# Mutating an antibody Fv against acylphosphatase

The target, acylphosphatase: MGIPDIRMLISVEFEVFGHVQGCYFTKYTRDLCTKAGIKGWVKNSKQGTIIGKIQGPKEEVNRMIDWLSKEGSPGCQIEKCILQNTTTLNRLDYKDFAIRF

The starting antibody Fv: VH: QVQLVQSGAEVKKPGASVKVSCKASGYTFSRYFINWMRQAPGQGLEWMGWIHPGLRLTTYADKFQGRVTFTLDTSISTAYMELSRLRSDDTAVYYCARQGKEGGGEFIFVGIWGQGTLVTVSS VL: DVVMTQSPLSLPVTLGQPASISCRSSQSLLDDDGDNYLHWYLQKPGQSPQLLIYLASNRASGVPDRFSGSGSGTDFTLKISRVEAEDVGVYYCMQQDVLTATFGQGTKLEIK

Predicted complex (target, then binder):
């Protein structure tokens, strides 16, 4: 029996380090996640990082993680991205994707 | 030496479809938005939407939603725009453009343009 | 939808004289970061458009300093302090954020 097209939902917390604030990072993250159907939130941290939580189908979440880790918004300089609390979900915990303050 | 090279001019009849190619070179194809625009004769520029190859996301301008499709062949670093159910008012030069770099960063604005592809729709 | 309105649509100018082009948007283009997401392009005859001004007031690389952009919110202006022959073409303002973009109608600058 094959399991070719099962859409597993995952939840991932992230923190992006570098020169990442002041370059529209949260705006890009919200808008791209919204377009991708990914739910959760993103914010500027007091430590100068970008933190957030993304939930959605595994393939879409993994592509967004790659963007968060390697590309980011125009003009940013990413040093590293730390991922935490990766889990599978039966249902999404959020109705949309939002910037938090 | 970033370049975008588009396919040649096309002549189509109303009701047909057209597929314009945009071959990219000189950069990492998966990392940059590709925007599509058009310009009808004697008219201004219209934005049609964008595709992000790495995220596999697309946005279509409302005017073209349902008639336009952006696709990719990443093995040859090429983006495609297909417009269906052509009408005479779809006669235009079609452009692809990559997001540009200014002020030391990469901006979403269209900064590097292909040479344009004339599509003529006539009965 | 954001509507971008340019004026004038036709701009005949004598060589060496200043030129000014207005662009108005139906919505504010000023973001929370203090930047205006408004850009100016020049399309010379027979060429693809090229970027002149980004984020309302910053000149793109290689653009002469006789070009300047100003404005905020909904009202923006492109100025050429002294028009040269190579400035002939159609000027477009454009708003663009992450998801959408809109061009103005264009202003055709020509030498009279």
């Amino acid at each position: 029996m094959g399991i070719p097209d099962i859409r597993m939902l995952i939840s991932v917390e992230f923190e992006v380090f570098g020169h990442v604030q002041g370059c529209y990072f949260t705006k890009y993250t919200r808008d791209l996640c919204t377009k991708a159907g990914i739910k959760g939130w993103v914010k500027n941290s007091k430590q100068g990082t970008i933190i957030g939580k993304i939930q959605g189908p595994k393939e879409e979440v993994n592509r967004m993680i790659d963007w968060l880790s390697k590309e980011g918004s125009p003009g940013c300089q990413i040093e590293k991205c730390i991922l935490q609390n990766t889990t599978t979900l039966n249902r999404l915990d959020y109705k949309d994707f939002a910037i938090r303050f | 030496q970033v370049q975008l090279v588009q396919s040649g001019a096309e002549v189509k009849k109303p009701g047909a479809s057209v597929k314009v190619s945009c071959k990219a070179s000189g950069y990492t194809f998966s990392r940059y938005f590709i925007n599509w625009m058009r310009q009808a004769p004697g008219q201004g520029l219209e934005w049609m939407g964008w595709i992000h190859p790495g995220l596999r996301l697309t946005t279509y301008a409302d005017k073209f939603q349902g008639r336009v499709t952006f696709t990719l062949d990443t093995s040859i670093s090429t983006a495609y725009m297909e417009l269906s159910r052509l009408r005479s008012d779809d006669t235009a030069v079609y452009y692809c453009a990559r997001q540009g770099k200014e002020g030391g960063g990469e901006f979403i604005f269209v900064g590097i343009w292909g040479q344009g592809t004339l599509v003529t729709v006539s009965s | 939808d954001v509507v971008m309105t340019q004026s004038p649509l036709s701009l005949p100018v004598t060589l060496g004289q200043p030129a000014s082009i207005s662009c108005r948007s139906s919505q504010s283009l000023l973001d929370d970061d203090g930047d205006n997401y408004l850009h100016w392009y020049l399309q010379k005859p027979g060429q693809s458009p090229q970027l002149l001004i980004y984020l309302a007031s910053n000149r793109a690389s290689g653009v002469p300093d006789r070009f300047s952009g100003s404005g905020s919110g909904t009202d923006f202006t492109l100025k050429i302090s002294r028009v040269e022959a190579e400035d002939v073409g159609v000027y477009y303002c454009m708003q663009q954020d992450v998801l959408t973009a809109t061009f103005g109608q264009g202003t055709k600058l020509e030498i009279k």

Residues are numbered sequentially along each chain. The site covered two helical stretches of the target, Lys27 to Ala36 and Arg63 to Glu71, plus the loops around Tyr24 and Pro74. It offered nonpolar side chains such as Leu32, Met64 and Trp67 among charged neighbors. At the start, the heavy chain touched both helices and Pro74, while the light chain met Tyr24 and the first helix.

All structures and changes in binding described here were computed, and none was confirmed by measurement. Each mutant was built on and compared with the parent sequence, meaning the best design up to that point.

Mutant 1. Versus the parent sequence, heavy-chain H52R was predicted to be a much weaker binder. In CDR-H2, His52 had only grazed target Trp67 and Glu71. The arginine version gave no reliable bound structure, so it is only an inference that the longer, charged side chain lacked room there.

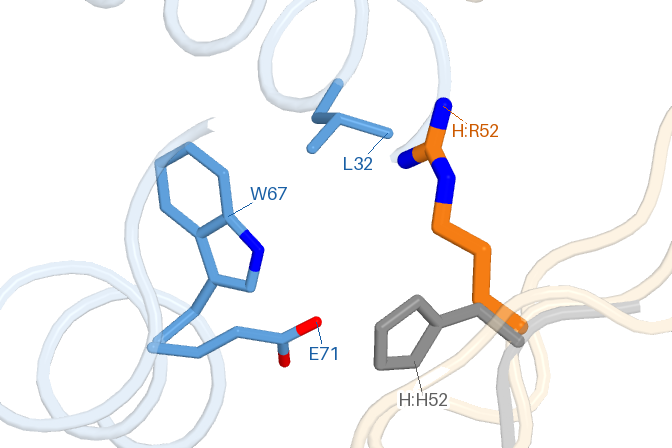
Heavy-chain H52R overlaid on the parent pose, with the old side chain in gray, the new one in orange, and target Leu32, Trp67 and Glu71 in blue. Throughout, dashed lines are the polar contacts of just the one model drawn; the description keeps to bonds found in a majority of the models.

Mutant 2. The binder bearing heavy-chain L55M was expected to stick to the target less well than the parent sequence. Leu55, in CDR-H2, had nestled against target Leu32, Met64 and Trp67. Methionine kept these and reached target Arg63, but heavy-chain Arg56 lost that residue, and light-chain contacts with target Tyr24 and Tyr28 slipped. Hydrogen bonds gained elsewhere apparently did not compensate, and branched leucine may simply fit the patch better.

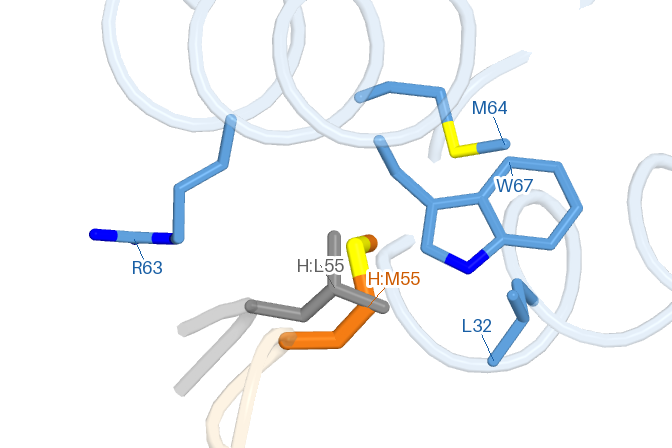
Heavy-chain L55M with target Leu32, Arg63, Met64 and Trp67.

Mutant 3. Taken on its own, heavy-chain E102K appeared to favor binding in the model. Glu102, in CDR-H3, had made no lasting contact. Lysine lay against target Glu71, formed a salt bridge with it, and hydrogen-bonded to the backbone of Glu71 and Gly72. A positive charge plausibly suited this cluster of acidic and carbonyl oxygens. The mutation was carried forward.

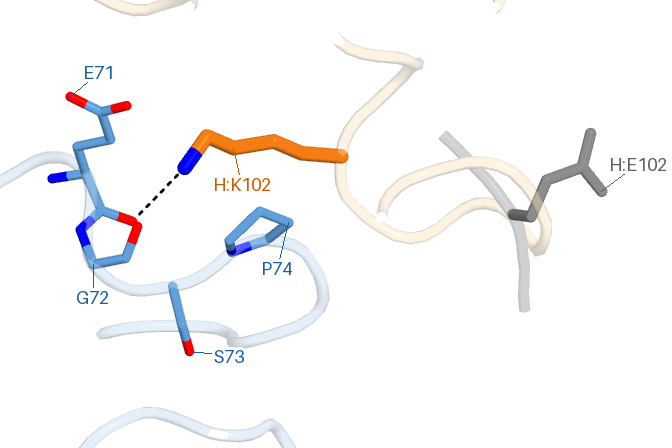
Heavy-chain E102K, with the parent overlaid on the mutant pose, near target Glu71, Gly72, Ser73 and Pro74.

Mutant 4. According to the structural model, light-chain Y37L left binding about the same. Tyr37, in CDR-L1, had rested against target Tyr24, which leucine only brushed. This suggested that the contact between the two tyrosines contributed little. The mutation was not kept.

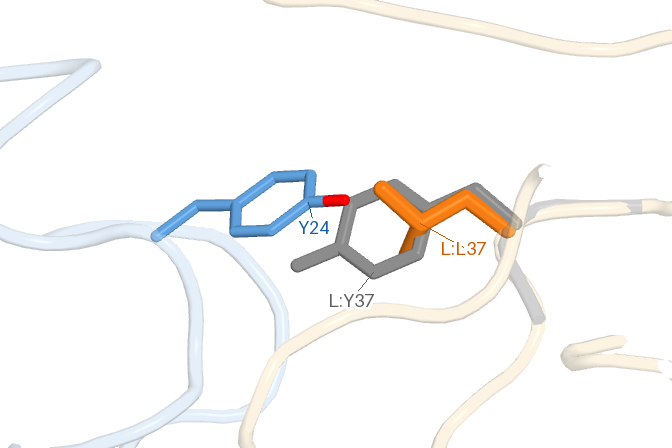
Light-chain Y37L, with the parent overlaid on the mutant pose, beside target Tyr24.

Mutant 5. With light-chain L99K in place, predicted binding fell sharply. Leu99, in CDR-L3, had leaned on target Asp31, so lysine might have looked like a natural partner. Yet the complex could not be modelled with confidence. The cost of partly burying a charge, or repulsion from target Lys35, could have been responsible.

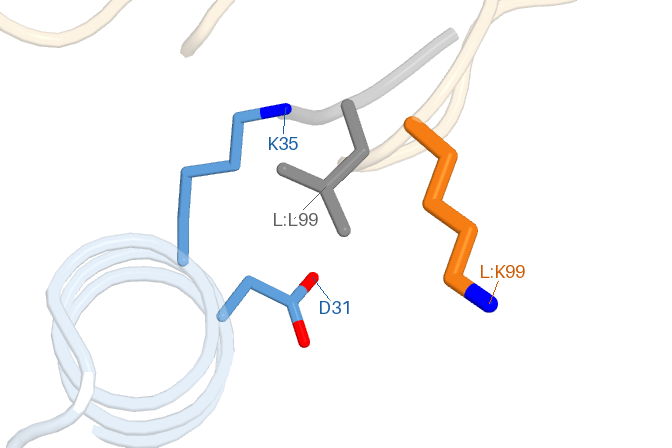
Light-chain L99K overlaid on the parent pose, with target Asp31 and Lys35.

Mutant 6. Against the parent sequence, light-chain D97Y was computed to be by far the weaker binder. Asp97, in CDR-L3, had formed a salt bridge with target Lys27, though it also sat near the like-charged target Asp31. Tyrosine instead met target Tyr24 through packing and a backbone hydrogen bond, while light-chain Val98 came off target Tyr28. The lost charge pair and disturbed packing probably outweighed the gains.

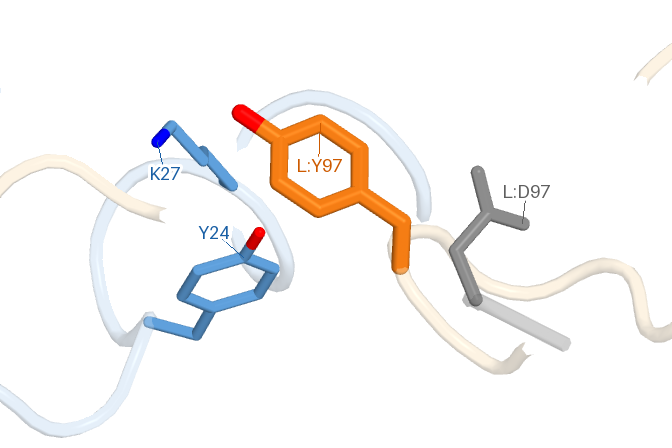
Light-chain D97Y with target Tyr24 and Lys27.

Mutant 7. The binder bearing light-chain Y37H was predicted to hold the target better than the parent sequence. Histidine preserved the packing against target Tyr24. In addition, light-chain Asp33 now hydrogen-bonded to the backbone of that tyrosine, and light-chain Asp97 to its side chain. The smaller polar ring may have let these neighbors settle in while keeping a contact that leucine had nearly lost. His37 joined the parent sequence.

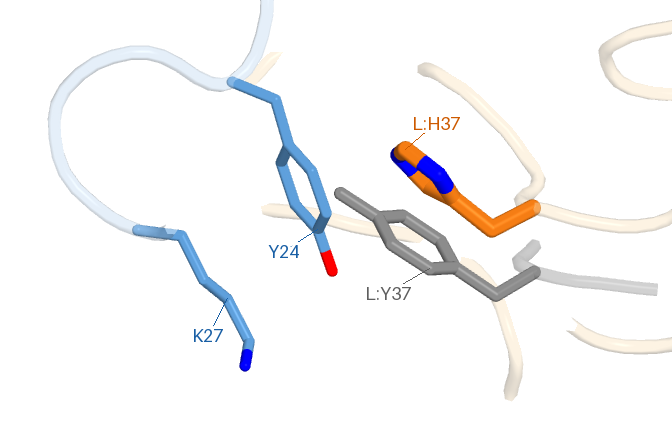
Light-chain Y37H with target Tyr24 and Lys27.

Mutant 8. By itself, heavy-chain L57K appeared to strongly disfavor binding in the prediction. Leu57, in CDR-H2, had covered target Leu32, Lys35 and Ala36. No trustworthy pose emerged with lysine, which would presumably have put a charge on a largely nonpolar surface, beside another lysine.

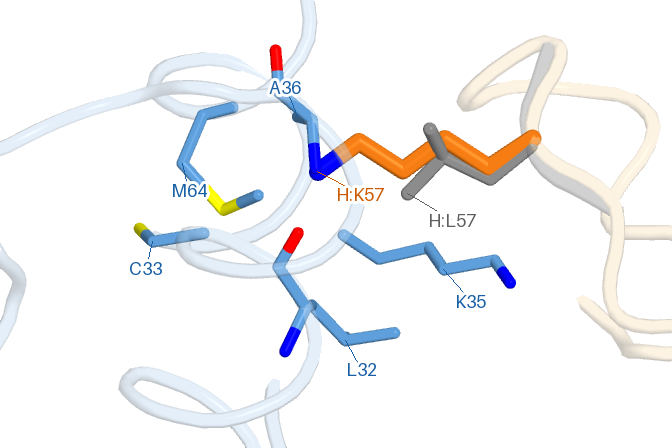
Heavy-chain L57K overlaid on the parent pose, with target Leu32, Cys33, Lys35, Ala36 and Met64.

Mutant 9. In the structural model, light-chain V98L decreased binding. From CDR-L3, Val98 had touched target Tyr24, Lys27, Tyr28, Asp31 and Leu32. Leucine gave up Tyr24 and Lys27, while heavy-chain Phe33 lost target Tyr28 and heavy-chain Trp50 lost target Leu32. New polar contacts appeared elsewhere, but the extra carbon seems to have upset a close fit.

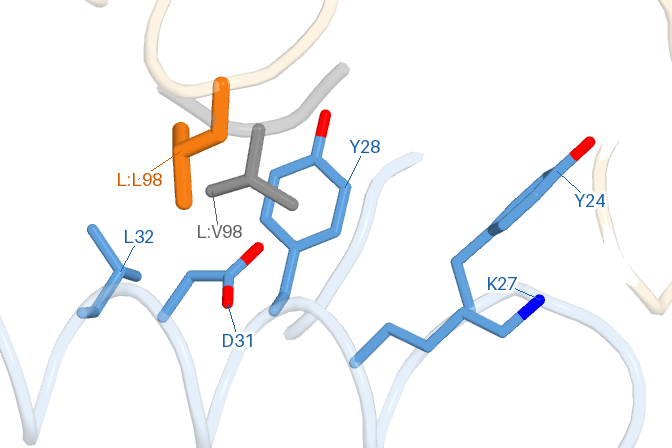
Light-chain V98L with target Tyr24, Lys27, Tyr28, Asp31 and Leu32.

Mutant 10. With heavy-chain W50L and light-chain D97K in place, computed binding dropped steeply. Trp50, in CDR-H2, had lain against target Leu32, and Asp97 had bonded to target Tyr24 and Lys27. The double mutant could not be placed reliably. Either the loss of the large ring or a positive charge facing Lys27 could have hurt, and their effects could not be separated.

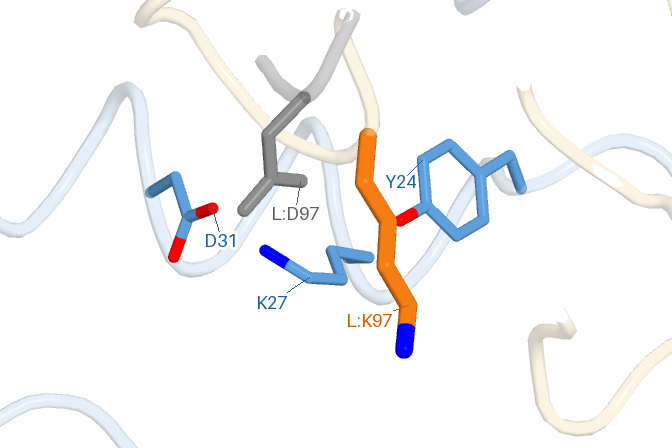
Light-chain D97K overlaid on the parent pose, with target Tyr24, Lys27 and Asp31.

Mutant 11. Compared with the parent sequence, heavy-chain F33L was predicted to bind far more weakly. Phe33, in CDR-H1, had spanned target Tyr28 and Leu32, whereas leucine held no stable contact. The light chain also rearranged around target Tyr24, losing the hydrogen bond from its Asp97. Being hydrophobic was apparently not enough without the reach and flat face of the ring.

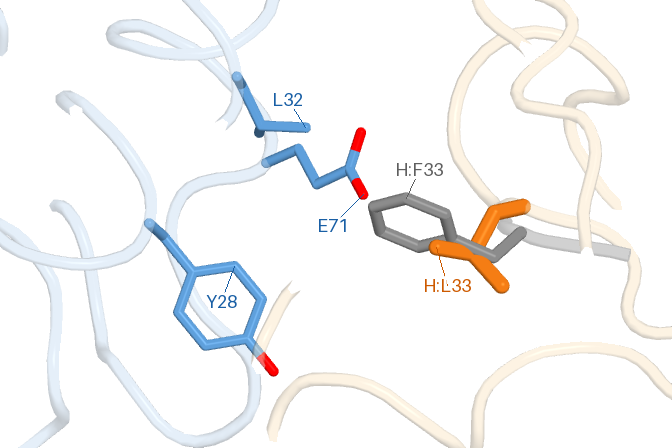
Heavy-chain F33L with target Tyr28, Leu32 and Glu71.

Mutant 12. The binder bearing heavy-chain R31K and R56Y was expected to stick much less well than the parent sequence. Arg31, in CDR-H1, had rested on target Lys70 despite their like charges, while lysine merely skimmed target Glu71. In CDR-H2, Tyr56 kept the contact with target Arg63. Light-chain Asp33 lost its hydrogen bond to the backbone of target Tyr24. These modest changes did not explain so large a drop, and neither mutation could be singled out.

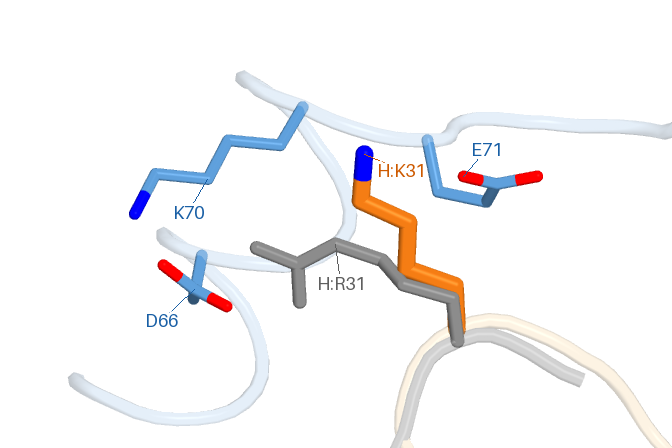
Heavy-chain R31K with target Asp66, Lys70 and Glu71.

Mutant 13. Taken together, heavy-chain H52Y and R56H appeared to weaken modelled binding greatly. In the parent sequence, His52 now hydrogen-bonded to target Glu71. Tyrosine exchanged that for packing on target Leu32 and Trp67 and a hydrogen bond to Trp67, while His56 scarcely reached target Arg63. Heavy-chain Trp50 lost target Leu32, and heavy-chain Lys102 lost its bond to the backbone of target Glu71. Crowding at position 52 would fit the H52R result, but R56H may have shared the blame.

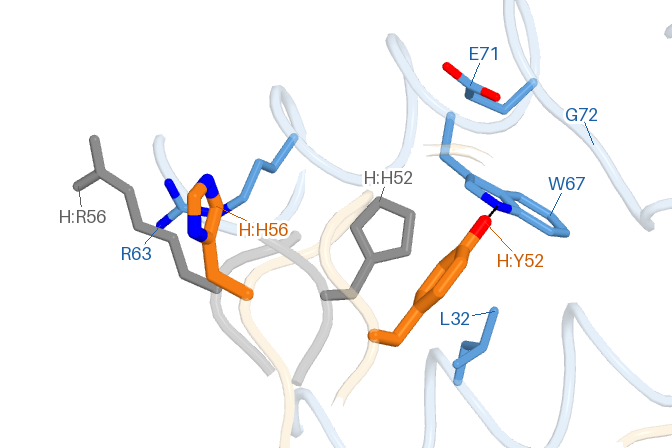
Heavy-chain H52Y and R56H with target Leu32, Arg63, Trp67, Glu71 and Gly72.

Mutant 14. According to the model, heavy-chain L57N greatly decreased binding. Asparagine is close to leucine in size, yet no dependable pose replaced the packing on target Leu32, Lys35 and Ala36. This suggested that even an uncharged polar group was unwelcome there.

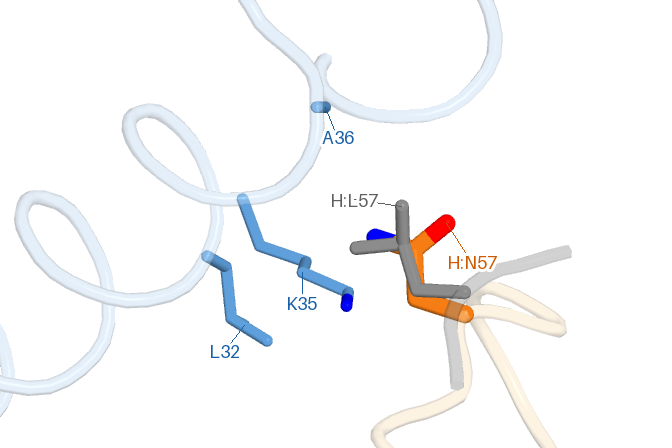
Heavy-chain L57N with target Leu32, Lys35 and Ala36.

Mutant 15. With heavy-chain L57D in place, predicted binding fell a long way. Aspartate could in principle have paired with target Lys35, but the bound structure was again uncertain. Positive, neutral and negative polar replacements had all fared badly, pointing to leucine's nonpolar packing as the feature that mattered.

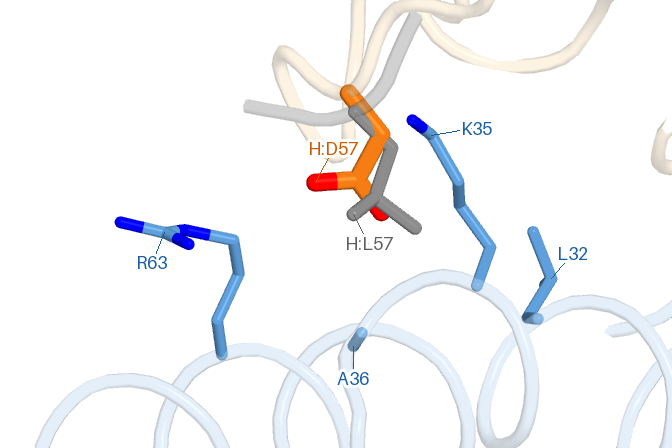
Heavy-chain L57D with target Leu32, Lys35, Ala36 and Arg63.

Mutant 16. Versus the parent sequence, light-chain D33F was predicted to be about as good a binder. Asp33, in CDR-L1, had touched target Gly22 and hydrogen-bonded to the backbone of target Tyr24. Phenylalanine lay against Tyr24 instead, and light-chain Asp35 gained a hydrogen bond to that tyrosine as light-chain Asp97 lost one. The trades seemed to cancel, and the parent sequence stood.

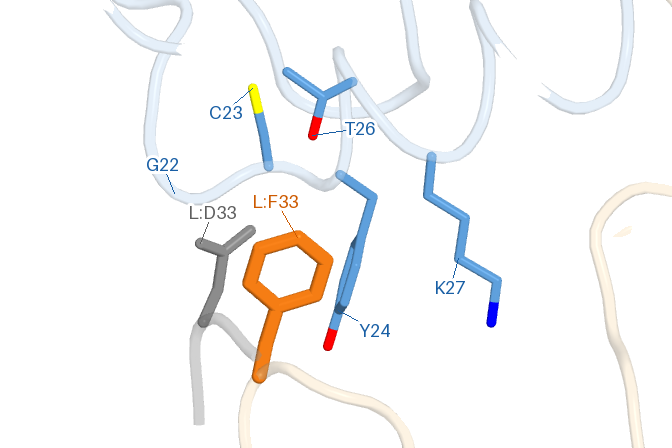
Light-chain D33F with target Gly22, Cys23, Tyr24, Thr26 and Lys27.

Mutant 17. The binder bearing heavy-chain T58D and I108M was computed to stick better than the parent sequence. In CDR-H2, Asp58 kept threonine's backbone hydrogen bond to target Lys35 and brought a complementary charge, though no salt bridge appeared. In CDR-H3, Met108 reached target Pro74, where isoleucine had made no consistent contact. Heavy-chain Gln99 gained a hydrogen bond to target Tyr28, and heavy-chain Lys101 one to the backbone of target Cys76, while heavy-chain Lys102 released the backbone of target Glu71. Neither mutation was tested alone, and both were carried forward.

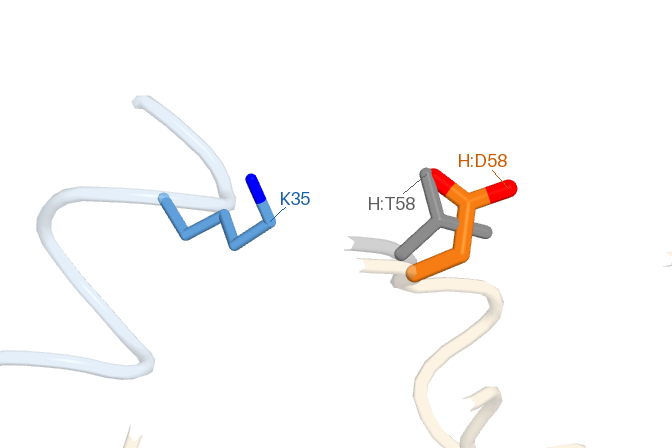
Heavy-chain T58D with target Lys35.

Mutant 18. On its own, heavy-chain K102P appeared to disfavor binding in the model. By now Lys102 only grazed target Gln77, and proline made similarly faint contact with target Gly75. However, the newly gained hydrogen bonds from heavy-chain Gln99 and Lys101 disappeared. Proline restricts the backbone and may have bent CDR-H3 away from a useful shape, and losing the positive charge may also have counted.

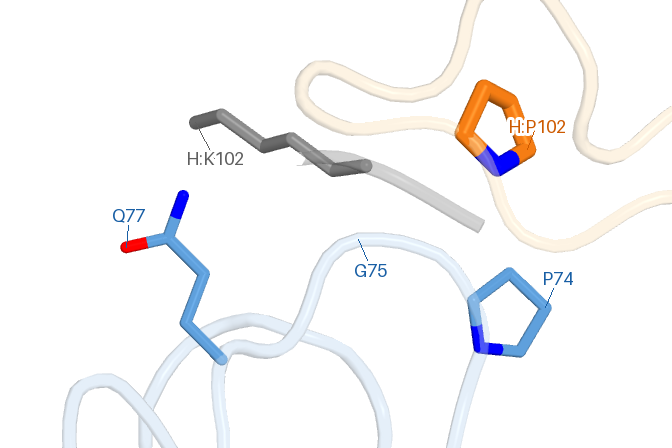
Heavy-chain K102P with target Pro74, Gly75 and Gln77.

The best design overall was mutant 17, which combined heavy-chain T58D, E102K and I108M with light-chain Y37H. It was predicted to bind far better than the starting Fv, and its interface was modelled with confidence.

The final sequence: VH: QVQLVQSGAEVKKPGASVKVSCKASGYTFSRYFINWMRQAPGQGLEWMGWIHPGLRLDTYADKFQGRVTFTLDTSISTAYMELSRLRSDDTAVYYCARQGKKGGGEFMFVGIWGQGTLVTVSS VL: DVVMTQSPLSLPVTLGQPASISCRSSQSLLDDDGDNHLHWYLQKPGQSPQLLIYLASNRASGVPDRFSGSGSGTDFTLKISRVEAEDVGVYYCMQQDVLTATFGQGTKLEIK

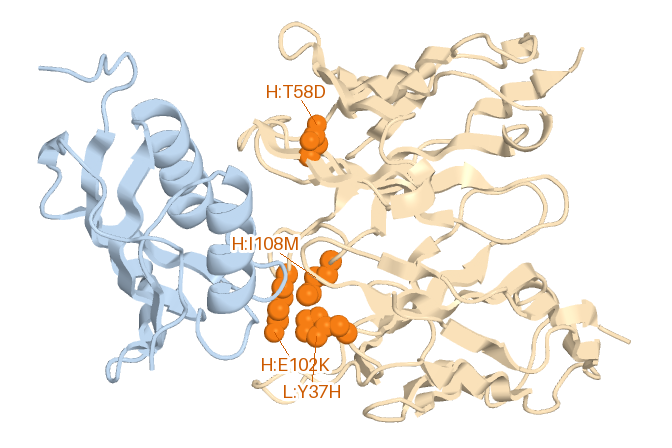
The whole final complex, with the target in pale blue, the binder in pale orange and the side chains that differ from the start as orange spheres.

The predictions favored a closely fitted nonpolar core around target Tyr28 and Leu32. That meant an aromatic ring at heavy-chain 33, leucines at heavy-chain 55 and 57, a compact valine at light-chain 98 and a leucine beside it at 99. Heavy-chain Trp50 also belonged to this core, although it was never mutated alone.

Around the core, the models favored specific polar partners. On the heavy chain, these were histidine at 52 facing target Glu71, and a CDR-H3 with lysine at 102 and hydrogen bonds from Gln99 and Lys101. Heavy-chain Asp58 and Met108 were favored as a pair. On the light chain, histidine at 37 and aspartate at 97 suited the region around target Tyr24, while position 33 tolerated either an acid or an aromatic ring.

The changes to avoid, by these predictions, were polar residues at heavy-chain 57, lysine at light-chain 99, tyrosine at light-chain 97, proline at heavy-chain 102 and probably any larger side chain at heavy-chain 52. Even conservative swaps in the core lowered predicted binding, and a nearby opposite charge on the target was a poor reason to give up a well-packed leucine.